User: The target is small ubiquitin-related modifier (SUMO): MSNQFFPASEASSSSKDLGGKKEGKYIKLKVVGQDNSEVHFKLKTTTHLKKLKELYCQRLGVTTNTLRFLFDGQRIADNHTPKELDMEEDDVIQVYEEQVEDHARI
The starting design is a 76-residue minibinder: SMTPREVLELLLKIFRILHSNVFVELRIYREKLGRLRAAGASDEAVARQELKVRKTKAFIEETTAQVADLERKLRQ

The predicted pose of the binder on its target:
Amino acid sequence: MSNQFFPASEASSSSKDLGGKKEGKYIKLKVVGQDNSEVHFKLKTTTHLKKLKELYCQRLGVTTNTLRFLFDGQRIADNHTPKELDMEEDDVIQVYEEQVEDHARI
Amino acid sequence: SMTPREVLELLLKIFRILHSNVFVELRIYREKLGRLRAAGASDEAVARQELKVRKTKAFIEETTAQVADLERKLRQ
Repeated sequence: MSNQFFPASEASSSSKDLGGKKEGKYIKLKVVGQDNSEVHFKLKTTTHLKKLKELYCQRLGVTTNTLRFLFDGQRIADNHTPKELDMEEDDVIQVYEEQVEDHARI
Repeated sequence: SMTPREVLELLLKIFRILHSNVFVELRIYREKLGRLRAAGASDEAVARQELKVRKTKAFIEETTAQVADLERKLRQ
């Protein structure tokens, strides 16, 4: 009955207490680069991980297509969310260069 | 083009990076496991974190073997 009552406008009268659960909690994820550096990101569990990829690549000054992001042995797609992947606070995302795979993969 | 030895050296460099990254992951997961135990977290939360530690240790063993194999080939 109340599924259609979430207006998107910030200037709005939005109904914040429609009895539903919060859409997503904030969690901190740790991105580990090839140099063993850690960069921390805090994001909602419903946020597309494309945003994390973009912010990380912007920090490094590289384009997003040069890096591969892995969680629990799986490549992270742009439309994945932390909630879909069952990510928790302090979970690790590993990052590797794509072009290194031309000779090492498989 | 690369010689066979140069290919092996490149692969070794790559696997050493992977191996080193997984140790950072293990440290992070072990530190959280310690915090959960100290805080008296539920058995379920502790078990979930123990699984992450176990999976990470298994991957370390795999990459350790890959590095050792490559090092052996380069000594020939």
Where do they meet?

Reply: Binder helix 1 lies along target strands carrying Val32, Asn36, Glu38, Val92, Gln94 and Tyr96. Helix 2 offers positive side chains to the target's acidic loop residues Asp72, Glu88 and Asp91. Every structure here is modelled, and every binding outcome is predicted from it rather than measured.

User: What does glutamine in place of binder Glu25 do?

Reply: Glu25 rests against target Val92 and hydrogen-bonds to Gln94. The mutation is a predicted gain and becomes the running best. Glutamine keeps both contacts, so shedding negative charge near an acidic surface may be what helps.

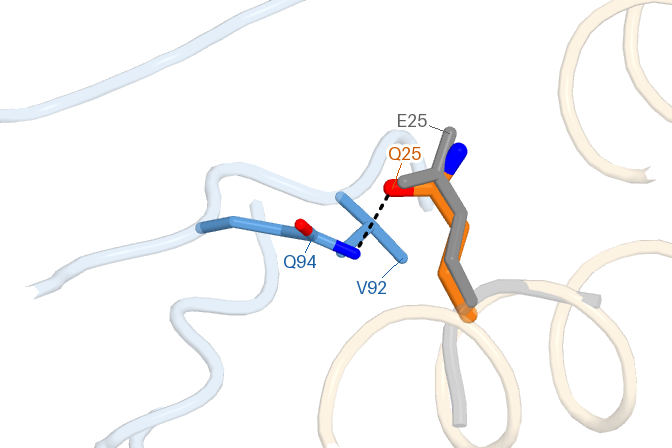
Glutamine (orange) in place of Glu25 (gray), with target Val92 and Gln94 (blue). Dashes in these pictures mark polar contacts in a single prediction; some don't hold up in repeat predictions, and the text doesn't count them.

User: And glutamate in place of Phe15?

Reply: Phe15 has no stable target contact. Predicted binding is about the same, so phenylalanine stays. Glutamate forms a salt bridge with target Arg105, perhaps too exposed to water to add much.

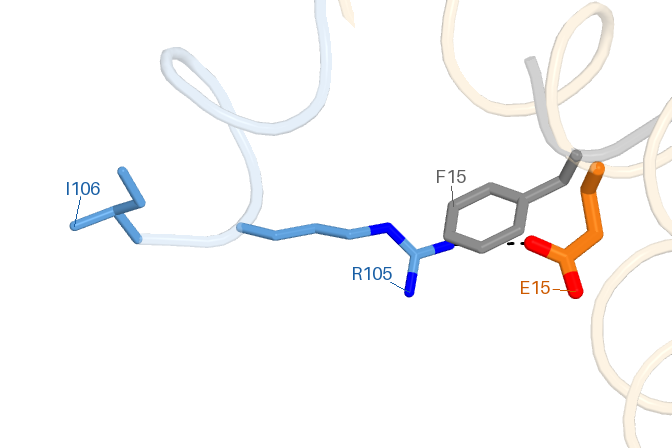
Glutamate in place of Phe15, with target Arg105 and Ile106.

User: Glutamine in place of Val24?

Reply: Val24 sits against target Val32 and Asn36. The prediction hardly moves, and valine stays. Glutamine adds hydrogen bonds to target Glu38 and the Asn36 backbone, but binder Asn21 loses hydrogen bonds and Ile28 loses some packing, which may cancel the benefit.

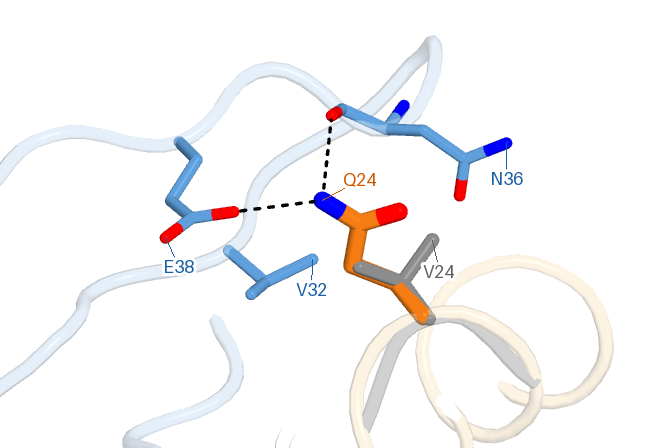
Glutamine in place of Val24, with target Val32, Asn36 and Glu38.

User: What about threonine in place of Val24 with alanine in place of Ile28?

Reply: A helical turn beyond Val24, Ile28 covers target Lys30, Glu38 and Val92. This round is a predicted loss. Threonine meets target Val32 and Glu38 and hydrogen-bonds to Asn36, while alanine only grazes Lys30 and Val92. Lost hydrophobic bulk is a plausible cause, though neither mutation is isolated.

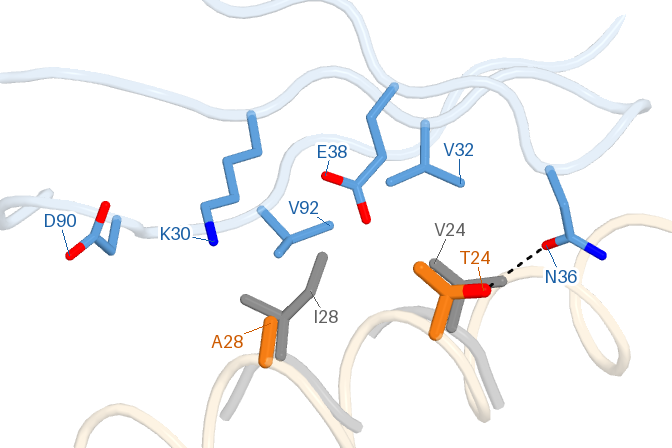
Threonine and alanine in place of Val24 and Ile28, with target Lys30, Val32, Asn36, Glu38 and Val92.

User: Methionine in place of Leu11 and phenylalanine in place of Leu18?

Reply: Leu11 brushes target Ala104, and Leu18 leans on target Tyr96. Predicted binding holds level, so neither is kept. Both replacements reproduce those contacts, suggesting room for other large hydrophobic side chains.

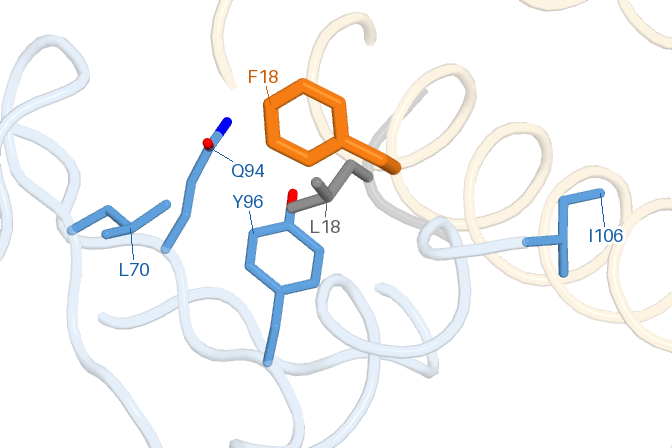
Phenylalanine in place of Leu18, with target Leu70, Gln94 and Tyr96.

User: Leucine in place of Ile14?

Reply: In the running best, Ile14 lies against target Tyr96. There is no real predicted change, and isoleucine stays. Leucine only skims target Ile106, and binder Arg27 loses its salt bridge, so the contacts don't explain the tie.

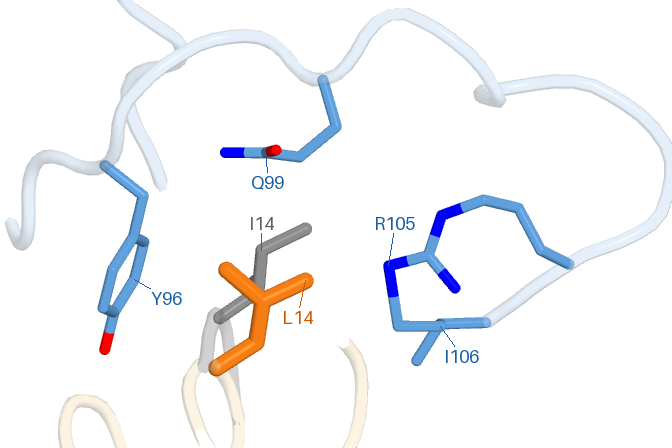
Leucine in place of Ile14, with target Tyr96 and Ile106.

User: How about serine in place of Leu10 and tyrosine in place of Lys52?

Reply: Leu10 grazes target Gln99 and Val100, while binder Lys52 forms salt bridges with target Glu88 and Asp91. The predicted loss is large, and the binder cannot be placed reliably. Removing a positive charge from that acidic pair may be responsible, but serine could contribute.

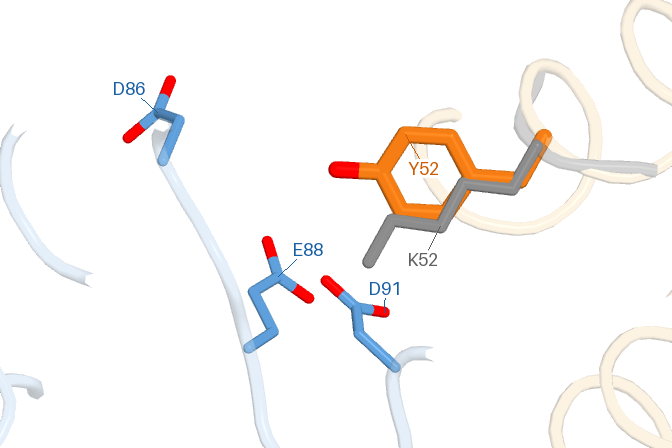
Tyrosine in place of Lys52, overlaid on the earlier pose, with target Glu88 and Asp91.

User: Arginine in place of Val24 and lysine in place of Arg48?

Reply: Val24 contacts target Val32 and Asn36; binder Arg48 pairs with target Glu88. A large predicted loss follows, with no dependable bound arrangement. Arginine might crowd the strand, or the shorter lysine might reach its partner poorly.

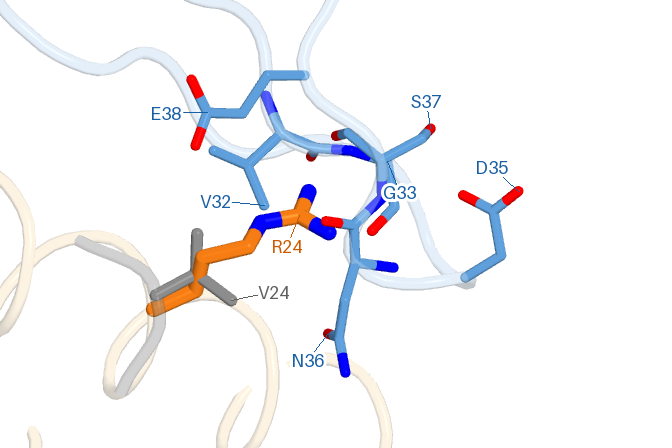
Arginine in place of Val24, overlaid on the earlier pose, with target Val32, Asn36 and Glu38.

User: Asparagine in place of Leu10 and tyrosine in place of Asn21?

Reply: Leu10 is peripheral, whereas Asn21 nestles against target Val32 and Gln94, hydrogen-bonding to Asn36 and the Gly33 backbone. The pair brings a large predicted loss. Binder Asn10 brushes target Glu101. Tyrosine presses on target Gly33, Gln34 and Gln94 without those hydrogen bonds, and binder Ser20 loses its own. The ring may be too bulky here.

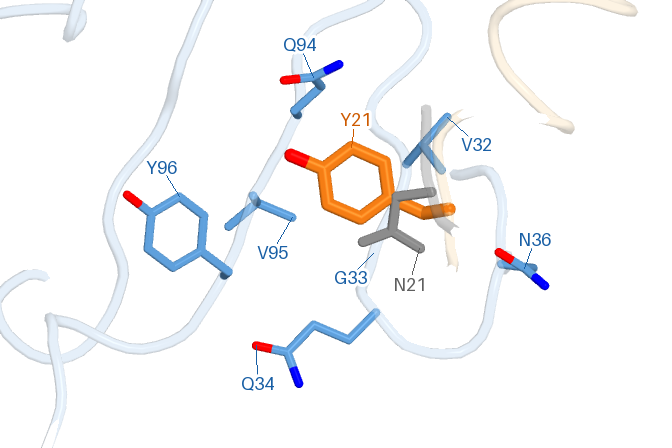
Tyrosine in place of Asn21, with target Gly33, Gln34, Asn36 and Gln94.

User: Methionine in place of Leu10 and phenylalanine in place of Val24?

Reply: The leucine skims target Gln99 and Val100, and the valine meets Val32 and Asn36. This is a predicted loss. Methionine reaches target His103 and phenylalanine adds Glu38, but binder Asn21 and Arg27 lose polar links to target Asn36 and Glu38. The ring possibly displaces its neighbours.

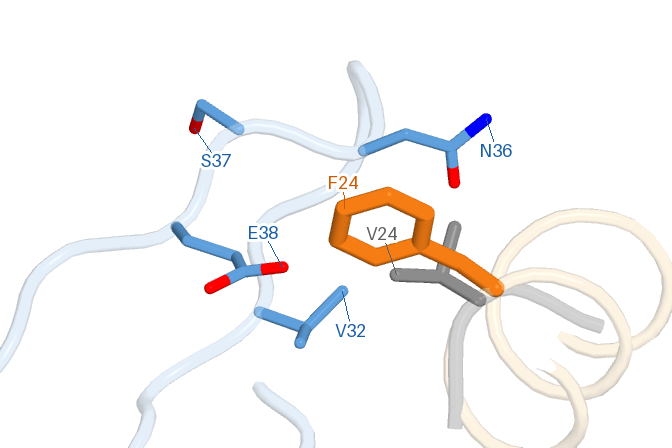
Phenylalanine in place of Val24, with target Val32, Asn36 and Glu38.

User: What of isoleucine in place of Val24 and glutamate in place of Gln25?

Reply: The valine touches target Val32 and Asn36, the glutamine Val92 and Gln94. The result is a large predicted loss. Both replacements keep those partners, but the binder shifts, and its Ser20 and Asn21 lose hydrogen bonds to target Asn36. Restoring the negative charge probably hurts, as the first round suggests, and extra bulk may compound it.

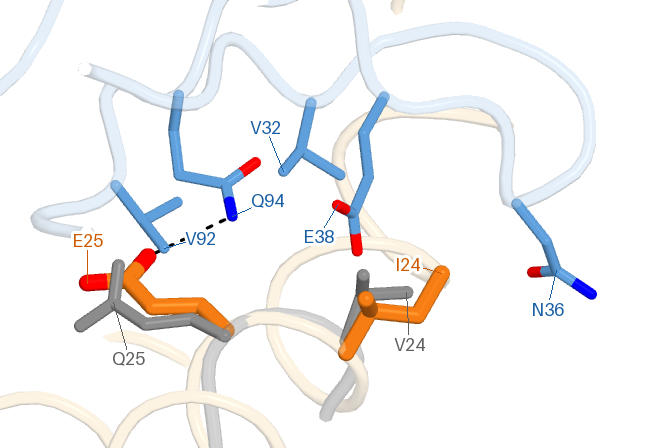
Isoleucine and glutamate in place of Val24 and Gln25, with target Val32, Asn36, Val92 and Gln94.

User: Serine in place of Gln25 and phenylalanine in place of Tyr29?

Reply: Gln25 meets target Val92 and Gln94; binder Tyr29 lies against target Asp91 and Val92, hydrogen-bonding to the latter's backbone. The prediction is essentially unchanged, so neither carries forward. Serine still bonds to target Gln94, and phenylalanine still touches Val92. The binder shifts and gains packing around target His103, perhaps offsetting the lost contacts.

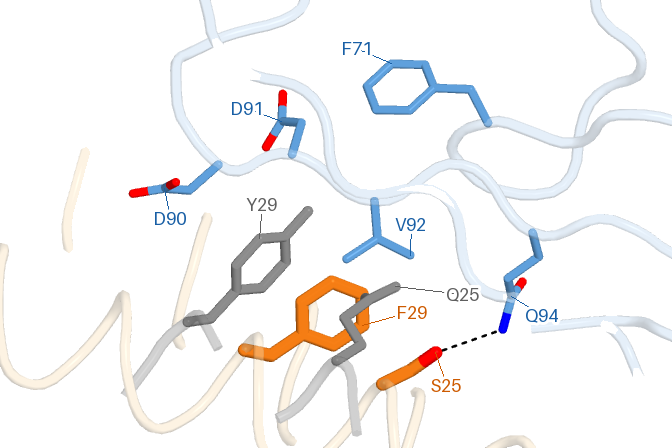
Serine and phenylalanine in place of Gln25 and Tyr29, with target Asp91, Val92 and Gln94.

User: Alanine in place of Leu10 and threonine in place of Ile17?

Reply: Leu10 just reaches target Gln99 and Val100, and Ile17 rests on target Gln34. A predicted gain makes this the running best. Alanine settles against target Val100, threonine keeps Gln34, and binder Phe59 now meets target Leu70. Smaller side chains may let the binder seat better, though neither earns the credit alone.

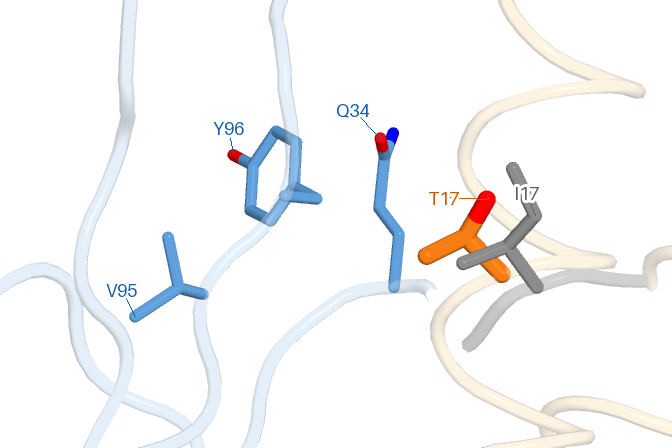
Threonine in place of Ile17, with target Gln34 and Tyr96.

User: Arginine in place of Lys52?

Reply: Lys52 bridges target Glu88 and Asp91. Predicted binding is comparable, and lysine stays. Arginine keeps the Asp91 salt bridge, touches Glu88 and hydrogen-bonds to the backbone of target Asp86. Either positive side chain seems to serve.

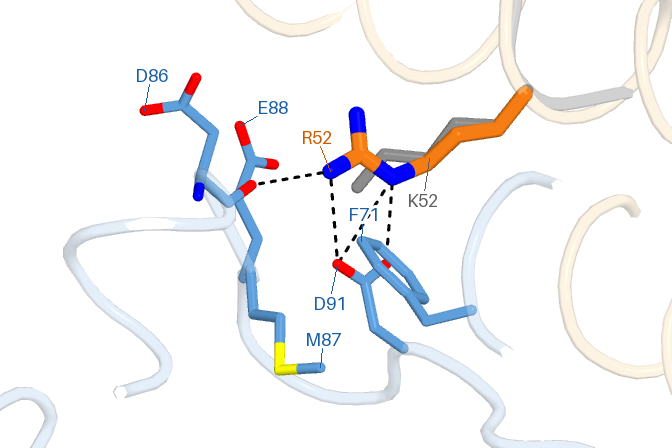
Arginine in place of Lys52, with target Asp86, Glu88 and Asp91.

User: And glycine in place of Asn21 with serine in place of Val22?

Reply: Asn21 now touches target Val32 and hydrogen-bonds with Gly33, Asn36 and Gln94; binder Val22 scarcely reaches Gln94. Together the mutations give a predicted gain and join the running best. Glycine makes only light contact, serine hydrogen-bonds to target Gln94, and binder Leu11 and Leu18 gain packing against target Val100 and Gln94. These additions may outweigh asparagine's lost bonds and glycine's usual cost to a helix.

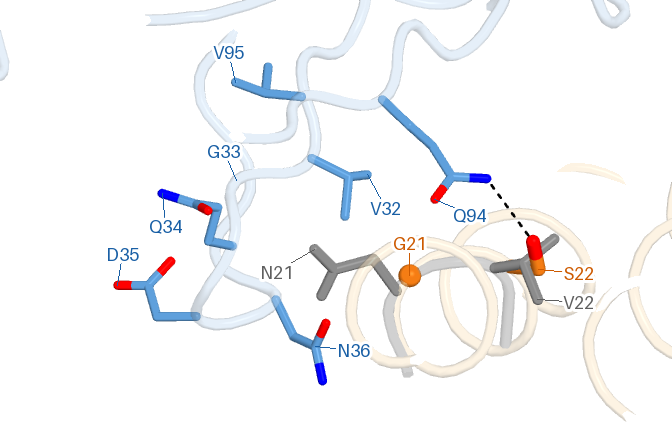
Glycine and serine in place of Asn21 and Val22, with target Val32, Asn36 and Gln94.

User: Glutamine in place of Gly21?

Reply: Gly21 grazes target Val32, Asn36 and Gln94. The round is a predicted tie, so glycine stays. Glutamine hydrogen-bonds to the target backbone at Val32, Gly33 and Val95, but binder Leu11, Lys13 and Gln25 lose interactions, apparently an even trade.

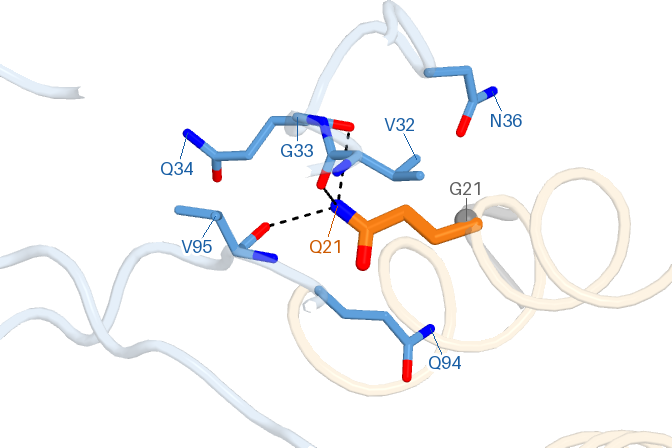
Glutamine in place of Gly21, with target Val32, Gly33 and Val95.

User: Arginine in place of Lys13 and alanine in place of Arg27?

Reply: Lys13 and Arg27 form salt bridges with target Glu97 and Glu38, respectively. Here the predicted loss is large. Neither replacement holds a lasting contact. Losing both bridges together may be the cause, since each disappears in another round at little predicted cost.

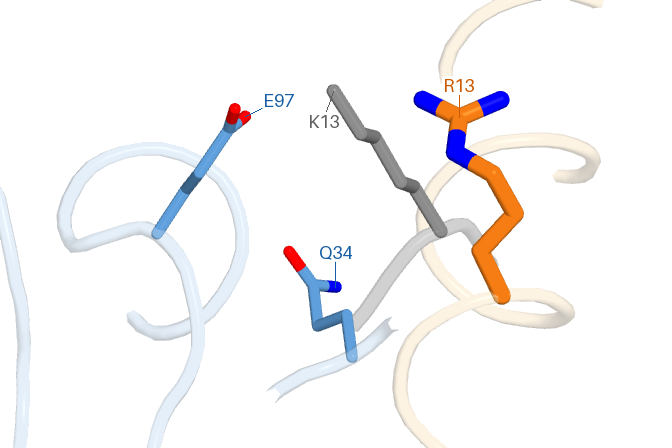
Arginine in place of Lys13, with target Gln34 and Glu97.

User: Threonine in place of Val24 and leucine in place of Ile28?

Reply: The valine now contacts target Val32, Asn36 and Glu38, the isoleucine Lys30, Glu38 and Val92. Predicted binding is steady, and the running best stands. Threonine retains Val32, while leucine retains Glu38 and Val92. This suggests alanine drove the earlier predicted loss with threonine, although the surrounding design differs.

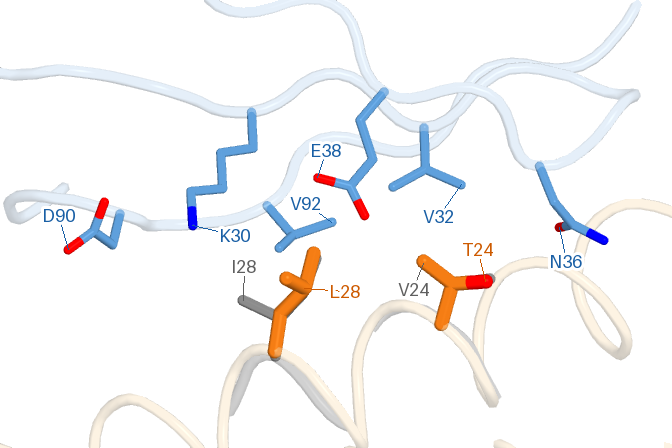
Threonine and leucine in place of Val24 and Ile28, with target Val32, Glu38 and Val92.

User: Asparagine in place of both Ser1 and Ile28?

Reply: Ser1 has no consistent target partner, while Ile28 spans target Lys30, Glu38 and Val92. The outcome is a large predicted loss. Binder Asn1 remains free and Asn28 hydrogen-bonds to the backbone of target Asp90. The binder shifts, pulling its Val24 off target Val32 and Asn36. Losing a hydrophobic anchor at position 28 is the likelier cause.

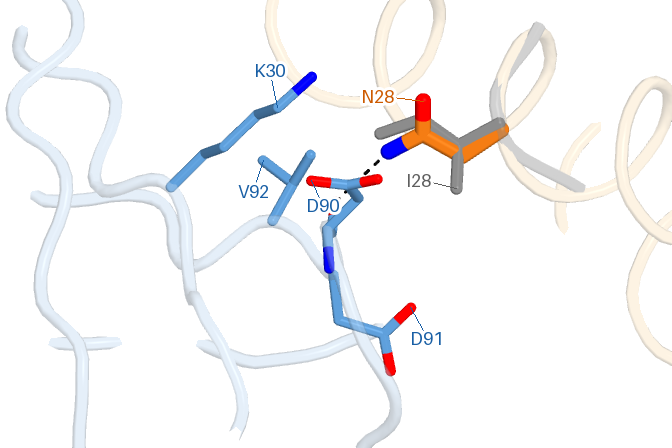
Asparagine in place of Ile28, with the old binder overlaid on the new pose, beside target Lys30, Asp90 and Val92.

User: Which design ranks best overall?

Reply: The one carrying Ala10, Thr17, Gly21, Ser22 and Gln25, a large predicted gain over the start, with a confidently modelled interface: SMTPREVLEALLKIFRTLHSGSFVQLRIYREKLGRLRAAGASDEAVARQELKVRKTKAFIEETTAQVADLERKLRQ

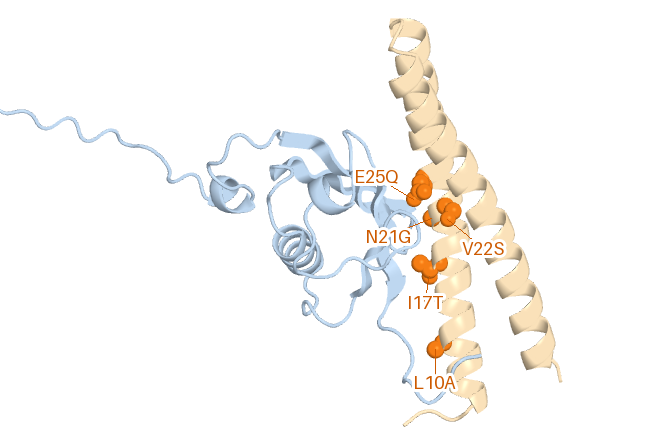
The final complex, with the target pale blue, the binder pale orange and side chains that differ from the start as orange spheres.

User: What does this target want from a binder?

Reply: The predictions favor a helix fitted closely to the target's strands. Binder position 24 suits a compact side chain such as valine over target Val32, and position 28 suits isoleucine or leucine over target Val92. Hydrophobic binder residues at 11, 14 and 18 cover the region around target Tyr96 and Val100, and an aromatic ring at 29 adds to the Val92 contact. Small residues are favored at binder positions 10, 17 and 21, though they arrive in paired mutations and glutamine does as well at 21. Neutral polar groups at 22 and 25 hydrogen-bond to target Gln94.

Around this core, the predictions favor positive charge: binder Lys13, Arg27, Arg35, Arg48, Lys52 and Lys55 all pair with target acids. They disfavor glutamate at binder position 25 and, on the evidence of paired mutations, aromatic rings at 21 or 24, arginine at 24, a tiny or polar residue at 28, and removing the charge at 27 or 52.